Antibody Fv design against UPF0102 protein GCM10007877_21000

The target was UPF0102 protein GCM10007877_21000, from Gammaproteobacteria.

Target sequence: MFPPFKPSKPQKPSHPSPSKASNSSPSSSGQLAEQAAKVHLESQGLQWVNSNYRCKMGEIDLIMLDGNTLVFVEVRLRKRNHFATALESITPRKQQKIIKAAHRFLSQHPHFQHHNCRFDVIGMDYTSNKPCNIEWITSAFDAY

Starting Fv, numbered sequentially along each chain: VH: QITLKESGPTLVKPTQTLTLTCTVSGFSLTGKSVHWIRQPPGKALEWLGVIRSSGKKYYNAAFMSRLTITKDNSKNQVVLTMNNMDPVDTATYYCARARRLIPAFAYWGQGTLVTVSS VL: DIQMTQSPSSLSASVGDRVTITCKASQDIEDDLAWYQQKPGKAPKLLIYDATNRATGVPDRFSGSGYGTDFTFTISSLQPEDIATYFCQQNETGQWTFGQGTKLEIK

This is the structural model for those sequences.
């Protein structure tokens, strides 16, 4: 295995620098779900590469490395009625946006030019105070 | 080396069903989608549909009532079936594949001309 | 359904000329635009993807530009082997559509 991708450099927080008092919003259930997904995938042996990658065309919640495979992960909280899978909640248009963002990521990171790619979905429930019932769907959809 | 090759009849009578086979090499159908595209003589290309690596299928709405795309992963074959052929369906039929995550067809078969006439 | 209007429909130019072909989308497709070359009796060959990126092995005399609805394909110095029909193609919503083509001839 090649050495893990080293982030170019985290210029400390391109994310918001909220004022300490007023913009200390509690972490959203989406942020908690993404963190839970990252931890779960790391416990399964995947290496973290990037979170919340954005470009003009779309966004990717998590980017992980599974051996020689670059894994683009969409994280979903299941709706209250729970009869739909996490994959069923992702529209074809949303899938296309994820694929476009992945392509932009690869064009900007030539280190990954020989890696396989796949798109995974992690679904989970959010009950009372934390994510639970993690469902990991590997190769949930494919590109073009 | 990635290759795709179309095979099947070159002459079909009106109302008959066309069946074309795309045989692929150099990649696995469990990992890549394959598209069917046609070109009437002297006219623009028309996208017909796709079978995804998962087996899920999407069709051009203009043709979906007459199209079926299937595959056999172990035989490296993708099959196009088009019912109720008409002379306006005379075209060169291609199978094609995108390159990794690029929304464009980097790999094409040589194409097969299908003529629909009495 | 997104319509692609390509112009001109045909073009005649001399070796060494700069050739420009345009493609207009009926709605915003961002940069989801590809250009193909097709010689008589042959399958299309991908030249440009994502509006501006040359495919592997494509000479640098071929270039593309544009974003949104208006796109341009350029051959900076026409060569004899560039006789072909050129098509644009979009895939913004998973429905693939192609331009009608521009037939390029050498004087």
């Amino acid at each position: 295995m090649f050495p893990p991708f080293k982030p170019s450099k985290p210029q400390k927080p391109s994310h918001p620098s909220p004022s300490k008092a007023s913009n200390s919003s509690p972490s959203s259930s989406g942020q908690l779900a993404e963190q839970a997904a990252k931890v779960h995938l790391e416990s399964q042996g995947l290496q973290w590469v990037n979170s919340n990658y954005r470009c003009k065309m779309g966004e990717i919640d998590l980017i992980m490395l599974d051996g020689n495979t670059l894994v683009f992960v969409e994280v979903r909280l299941r709706k209250r009625n729970h009869f739909a899978t996490a994959l069923e909640s992702i529209t074809p248009r949303k899938q296309q946006k994820i694929i476009k963002a992945a392509h932009r990521f690869l064009s900007q990171h030539p280190h990954f030019q020989h890696h396989n790619c796949r798109f995974d979905v992690i679904g989970m429930d959010y009950t009372s105070n934390k994510p639970c019932n993690i469902e990991w769907i590997t190769s949930a959809f494919d590109a073009y | 080396q990635i290759t795709l090759k179309e095979s099947g009849p070159t002459l079909v009578k009106p109302t008959q069903t066309l069946t074309l086979t795309c045989t692929v090499s150099g990649f696995s159908l469990t990992g890549k989608s394959v598209h069917w595209i046609r070109q009437p003589p002297g006219k623009a290309l028309e996208w017909l549909g796709v079978i995804r690596s998962s087996g899920k299928k999407y069709y051009n709405a203009a043709f979906m009532s007459r199209l079926t795309i299937t595959k056999d992963n172990s035989k490296n074959q993708v099959v196009l079936t088009m019912n109720n052929m008409d002379p306006v369906d005379t075209a060169t039929y291609y199978c094609a594949r995108a390159r990794r995550l690029i929304p464009a067809f980097a790999y094409w078969g040589q194409g097969t001309l299908v003529t629909v006439s009495s | 359904d997104i319509q692609m209007t390509q112009s001109p429909s045909s073009l005649s130019a001399s070796v060494g000329d700069r050739v420009t072909i345009t493609c207009k989308a009926s709605q915003d497709i961002e940069d989801d635009l590809a250009w193909y070359q097709q010689k008589p009796g042959k399958a299309p060959k991908l030249l440009i993807y994502d509006a501006t990126n040359r495919a592997t092995g494509v000479p640098d005399r071929f270039s593309g530009s544009g974003y949104g609805t208006d796109f341009t394909f350029t051959i900076s110095s026409l060569q004899p082997e560039d006789i072909a029909t050129y098509f644009c193609q979009q895939n913004e919503t998973g429905q693939w559509t192609f331009g009608q083509g521009t037939k390029l001839e050498i004087k």

All structures and binding outcomes here are computed predictions, and none was checked by experiment.

1. VH Leu101→Glu replaced a CDR-H3 leucine that rested against target Ala102, His103, Leu106 and Phe119. Predicted affinity fell sharply, and the starting design was kept. The model could not place the mutant reliably. The leucine occupied a largely nonpolar patch formed by a helix and a strand, where burying a carboxylate would probably be costly.

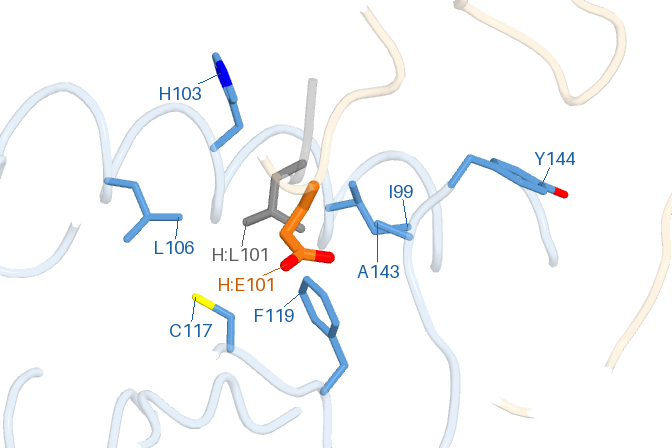
VH Leu101→Glu is shown near target His103, Leu106 and Phe119, with the old side chain in gray, the new one in orange and target residues in blue. The close-ups each come from a single predicted structure, whose polar contacts are dashed; the text follows the consensus of the predictions, so the two can differ.

2. VH Ala98→Met / VL Glu30→Trp changed a CDR-H3 alanine that grazed target Tyr144 and a CDR-L1 glutamate that formed a salt bridge with target Lys100. By the model, this candidate was less likely to bind than the starting design, and it was dropped. No dependable binding geometry emerged. Two bulkier side chains may have crowded the interface, but their effects could not be separated.

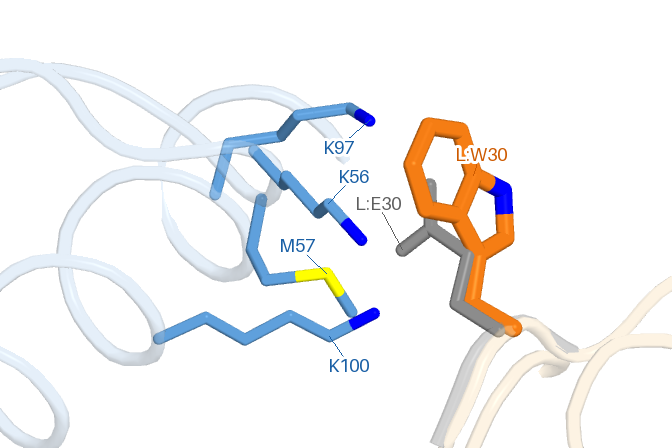
VL Glu30→Trp is shown with target Lys56, Met57, Lys97 and Lys100.

3. VH Arg100→His altered a CDR-H3 residue that hydrogen-bonded to the backbone of target Gln113 and His115 and lay against target Cys117. Predicted affinity was essentially unchanged, so the arginine stayed. Histidine kept the Cys117 contact without the hydrogen bonds. Elsewhere, VL Asp31 gained a salt bridge to target Lys100, and VH Leu101 lost its packing against target Leu106. Either the arginine's hydrogen bonds contributed little, or the gains and losses offset each other.

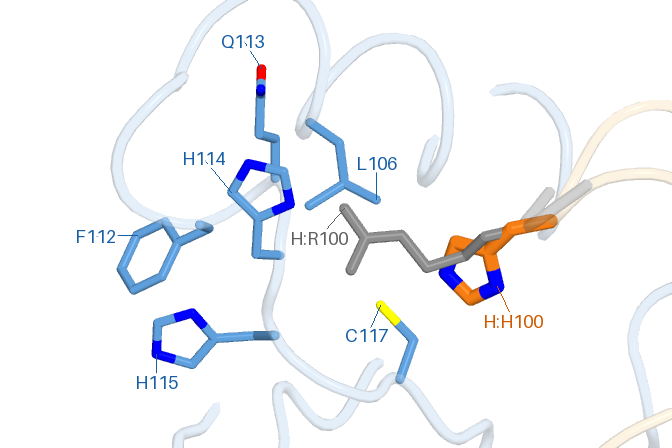
VH Arg100→His is shown beside target Gln113, His115 and Cys117.

4. VH Arg100→Pro / VH Pro103→Thr changed the same arginine along with a CDR-H3 proline that sat against target Tyr144. The pair was computed to be strongly unfavorable and was discarded. The predicted complex was too uncertain to give contacts. Proline restricts the backbone, so adding one and removing another may have reshaped the loop that presents VH Leu101.

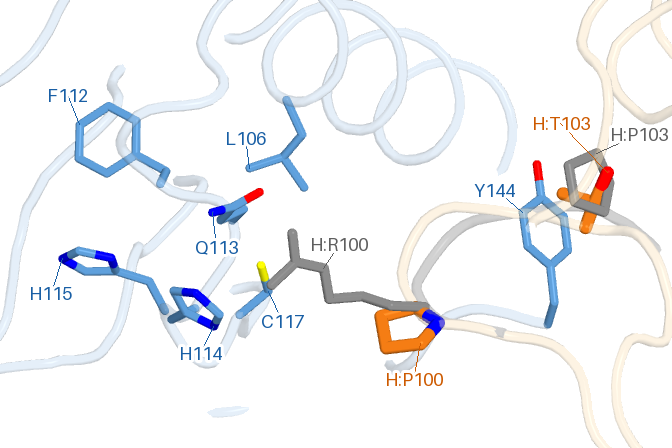
VH Arg100→Pro / VH Pro103→Thr is shown with target Gln113, His115, Cys117 and Tyr144.

5. VH Lys56→Arg / VL Asp32→Asn involved a CDR-H2 lysine with no persistent target contact and a CDR-L1 aspartate that lay against target Lys100 in a salt bridge. These mutations were expected to enhance affinity, and the candidate became the best design so far. The Fv shifted on the target, with VH Arg56 hydrogen-bonding to the backbone of target Ala140. VL Asn32 held target Lys100 by a hydrogen bond, while neighboring VL Asp31 took over the salt bridge. Arginine's reach and multiple donors may have added an anchor while the target lysine stayed paired, although neither mutation was tested alone.

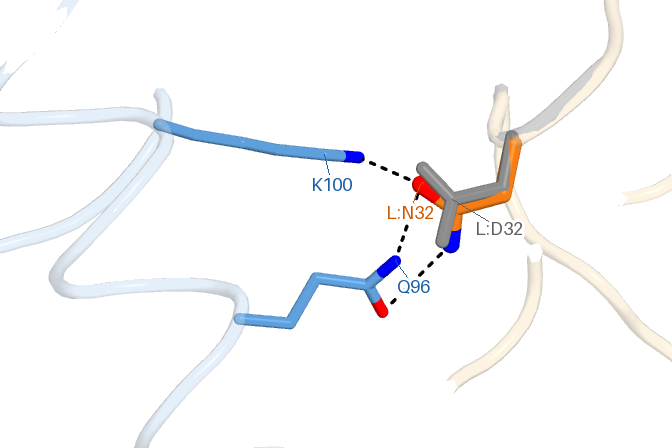
VL Asp32→Asn is shown next to target Gln96 and Lys100.

6. VH Leu101→Gln / VL Asp50→Gln replaced the leucine, now nestled against target Ile99, Ala102, His103 and Phe119, and a CDR-L2 aspartate that only brushed target Lys100. The model rated this candidate much less likely to bind than candidate 5, and it was set aside. It had no trustworthy docked position. Glutamine is uncharged, so the result hinted that polarity alone suits the leucine's patch poorly, though the VL mutation may also have contributed.

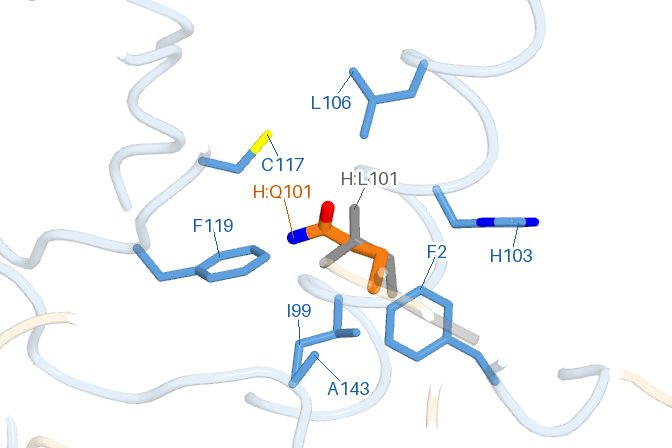
VH Leu101→Gln is shown among target Ile99, His103, Leu106 and Phe119.

7. VH Ser53→His / VL Trp96→Val changed two residues facing the target's C-terminal loop. The CDR-H2 serine hydrogen-bonded to target Asp142 through both backbone and side chain, and the CDR-L3 tryptophan leaned on target Tyr144. A large decrease in predicted affinity followed, and neither mutation was kept. The model did not settle on a binding mode. Histidine may have been too large for the serine's place, and valine offers much less packing surface than an indole ring; either could have been responsible.

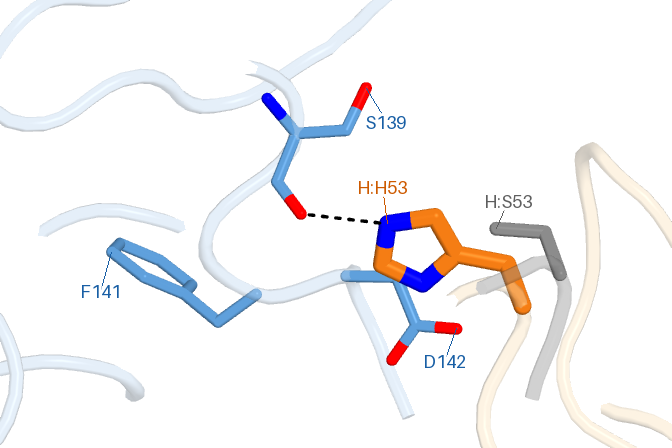
VH Ser53→His is shown with target Ser139, Phe141 and Asp142.

8. VH Arg56→Asp reversed the charge of the residue that hydrogen-bonded to the backbone of target Ala140. It was expected to reduce affinity greatly, leaving candidate 5 as the best design so far. No reliable complex was obtained. Aspartate is short, cannot donate a side-chain hydrogen bond to a backbone carbonyl, and would probably be repelled by nearby target Asp142.

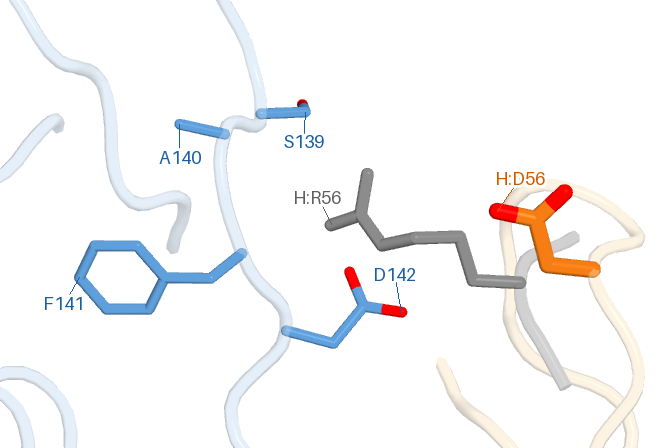
VH Arg56→Asp is shown alongside target Ser139, Ala140, Phe141 and Asp142.

9. VH Ser54→Ala / VH Ala98→Gly trimmed a CDR-H2 serine in marginal contact with target Asp142 and the alanine that now packed against target Tyr144. The pair was computed to be about neutral and was not carried forward. In a shifted pose, VH Ala54 just reached target Ser139, and VH Gly98 only grazed Tyr144. That tyrosine gained packing from VH Phe105 and a hydrogen bond from VL Gln89, and VH Arg56 met target Leu87. In exchange, VH His35 lost its hydrogen bond to the tyrosine's backbone, and VH Arg52 and VH Leu101 lost packing against target Asp142 and Ile99, respectively. The rearrangement apparently traded contacts of similar worth.

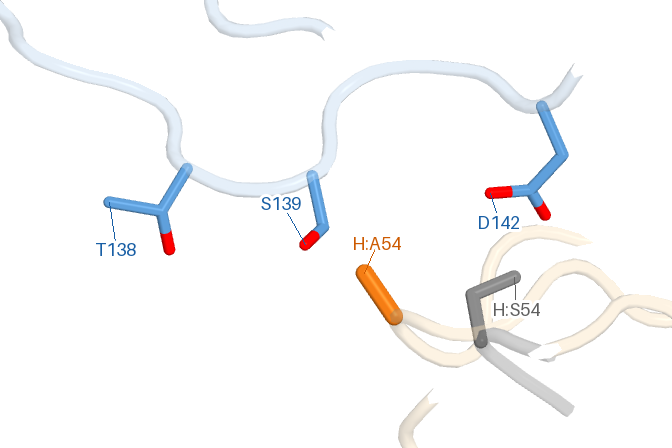
VH Ser54→Ala is shown near target Thr138, Ser139 and Asp142.

10. VH Pro103→Thr / VL Thr93→Ser replaced the proline against target Tyr144 and a CDR-L3 threonine against target Pro92. Predicted affinity decreased, and candidate 5 was retained. VH Thr103 made only slight contact with the tyrosine, VL Ser93 had no lasting partner, and VH Leu101 came away from target Ile99. Reduced nonpolar packing was the likely cause, with each mutation's share unknown.

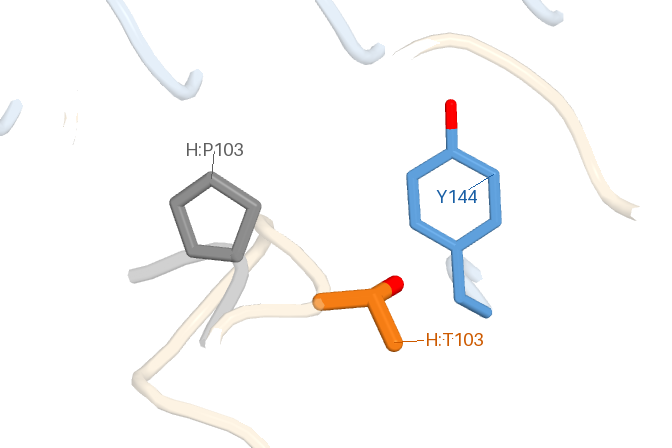
VH Pro103→Thr is shown with target Tyr144.

11. VL Glu92→Asp shortened a CDR-L3 side chain that formed a salt bridge with target Arg93. The mutation was computed to be favorable and joined those of candidate 5 in the best design so far. VL Asp92 kept the salt bridge, and its backbone gained a hydrogen bond to target Gln96. The shorter acid may have let the loop sit closer to the target helix while preserving the charge pair.

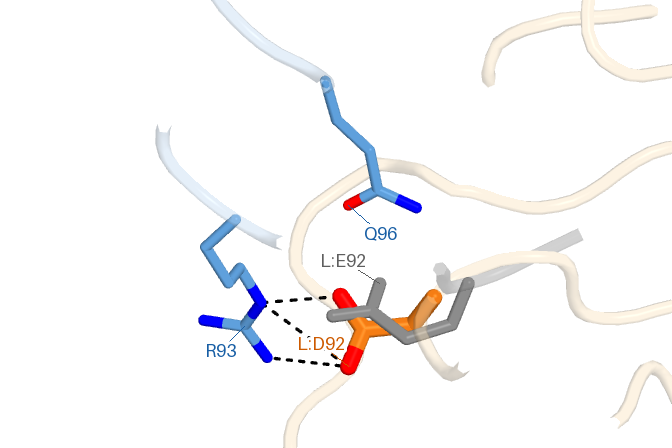
VL Glu92→Asp is shown beside target Arg93 and Gln96.

12. VH Arg52→His / VH Arg99→Lys changed a CDR-H2 arginine that by this stage only packed against target Asp142 and a CDR-H3 arginine that skimmed target His103. By the model, this candidate was more likely to bind than candidate 11, and both mutations were carried forward. Each new residue made the same contact as its predecessor, while VH Tyr58 gained packing against target Pro3. The more compact histidine may have made room near the target's N-terminus, but contacts at the mutated positions did not explain the gain.

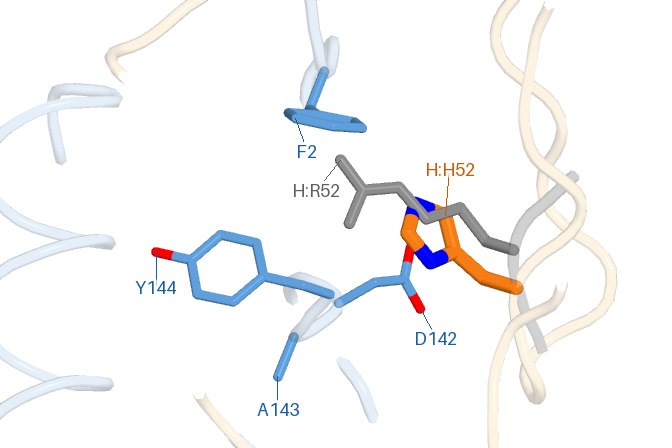
VH Arg52→His is shown with target Phe2, Asp142, Ala143 and Tyr144.

13. VH Leu101→Thr / VL Gln95→Phe replaced the leucine, now surrounded by target Ile99, Ala102, His103, Leu106, Cys117 and Phe119, and a CDR-L3 glutamine with no stable target contact. Predicted affinity dropped steeply relative to candidate 12, which was kept. VH Thr101 hydrogen-bonded to target His103 but packed only against that residue, Leu106 and Phe119, and VL Phe95 found no steady partner. The Fv moved: VH Ser33 engaged target Asp142 in place of VH Ser54 and VH Arg56, and VH Tyr58 left target Pro3. Threonine was probably too short and polar to fill the patch, in line with the other polar replacements there.

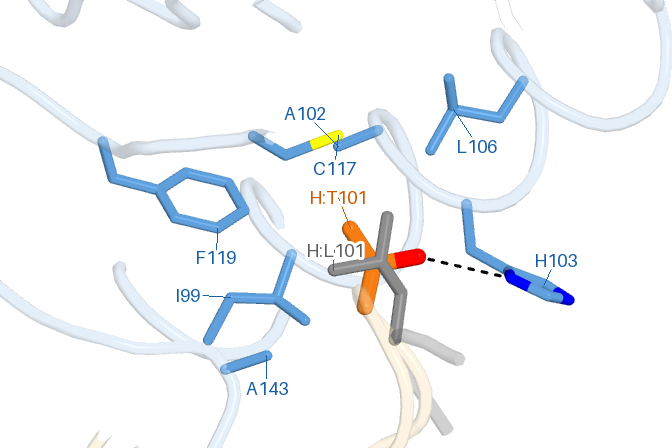
VH Leu101→Thr is shown among target Ile99, Ala102, His103, Leu106, Cys117 and Phe119.

14. VH Arg56→Ile replaced a side chain that now hydrogen-bonded to the backbone of target Ser139 and formed a salt bridge with target Asp142. The mutation was expected to reduce affinity and was not adopted. Isoleucine lost both interactions and made only glancing contact with the aspartate. Together with the larger penalty in candidate 8, this suggested that the target loop prefers a positively charged hydrogen-bond donor here and tolerates an acid least.

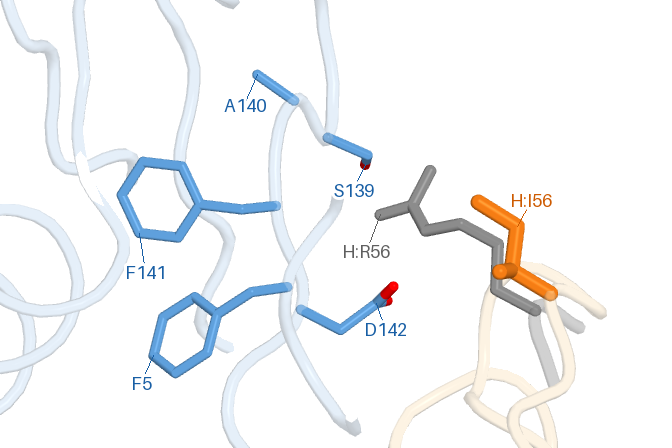
VH Arg56→Ile is shown near target Phe5, Ser139, Ala140 and Asp142.

15. VH Pro103→Glu / VL Glu30→Asp changed the proline against target Tyr144 and a glutamate that now lay along target Arg93, forming salt bridges with it and target Lys97. The combination was computed to be highly unfavorable and was dropped. Its placement on the target was uncertain. Putting a flexible, charged residue where the proline ring met the tyrosine seemed the likelier cause, though the shorter VL acid could not be excluded.

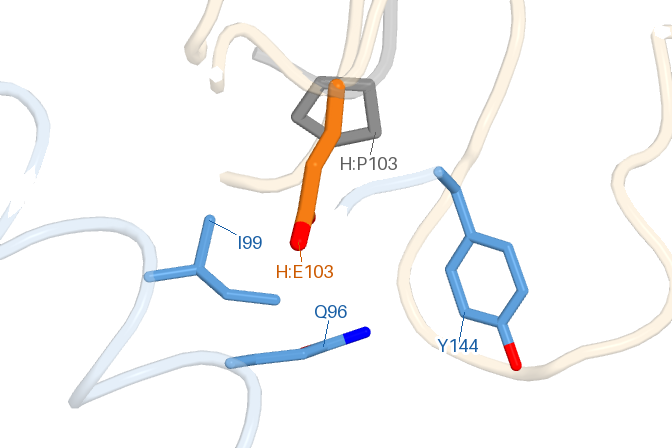
VH Pro103→Glu is shown with target Gln96, Ile99 and Tyr144.

16. VH Arg100→Val / VL Glu30→Gln removed two charges. The arginine packed against target Leu106 and Gln113 and hydrogen-bonded to the backbone of target Gln113 and His115, while the glutamate paired with target Arg93 and Lys97. Predicted affinity stayed about level, and the mutations were not kept. VH Val100 only brushed target His103 and Leu106, VL Gln30 lightly touched target Arg93 and Gln96, and the VL Asn91 backbone lost its hydrogen bond to that glutamine. The contacts did not explain this tolerance; perhaps the lost polar interactions had barely repaid the cost of displacing water.

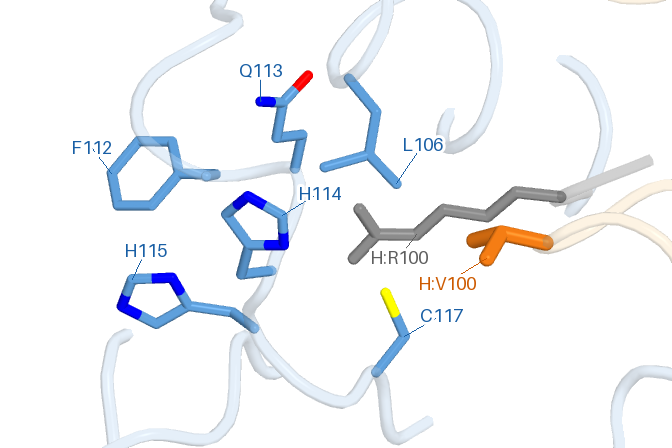
VH Arg100→Val is shown beside target Leu106, Gln113, His115 and Cys117.

The best design overall was candidate 12, carrying VH Arg52→His / VH Lys56→Arg / VH Arg99→Lys / VL Asp32→Asn / VL Glu92→Asp. By the model, it was far more likely to bind than the starting Fv, and its interface was predicted with moderate confidence.

Final Fv: VH: QITLKESGPTLVKPTQTLTLTCTVSGFSLTGKSVHWIRQPPGKALEWLGVIHSSGRKYYNAAFMSRLTITKDNSKNQVVLTMNNMDPVDTATYYCARAKRLIPAFAYWGQGTLVTVSS VL: DIQMTQSPSSLSASVGDRVTITCKASQDIEDNLAWYQQKPGKAPKLLIYDATNRATGVPDRFSGSGYGTDFTFTISSLQPEDIATYFCQQNDTGQWTFGQGTKLEIK

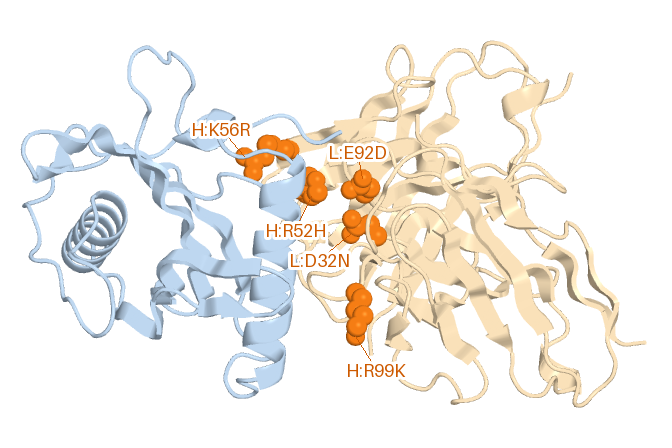
The whole final complex is shown with the target in pale blue, the Fv in pale orange and the side chains that differ from the start as orange spheres.

The predictions favored a hydrophobic anchor in CDR-H3. Leucine at VH 101 filled the patch around target Ile99, Ala102, His103, Leu106 and Phe119, and every candidate with a polar or charged residue there lost much predicted affinity. VH Pro103 and VL Trp96 supplied rings against target Tyr144 and appeared worth preserving, although they were only replaced alongside other mutations.

Around this core, the predictions favored complementary polar groups. Arginine at VH 56 suited target Asp142 and the nearby backbone, and VH Ser54 and VH His52 also met that aspartate. On the target's basic helix, aspartate was preferred to glutamate at VL 92, opposite target Arg93, while VL Asp31 and VL Asn32 shared target Lys100. Not every charge appeared necessary: candidates with histidine at VH 100, or valine there together with glutamine at VL 30, were computed to be about neutral.

The predictions argued most clearly against polar residues at VH 101 and against aspartate or isoleucine at VH 56. Paired mutations gave less certain warnings against adding or removing CDR-H3 prolines, shrinking VL Trp96, and placing bulky side chains at VH 53, VH 98 or VL 30.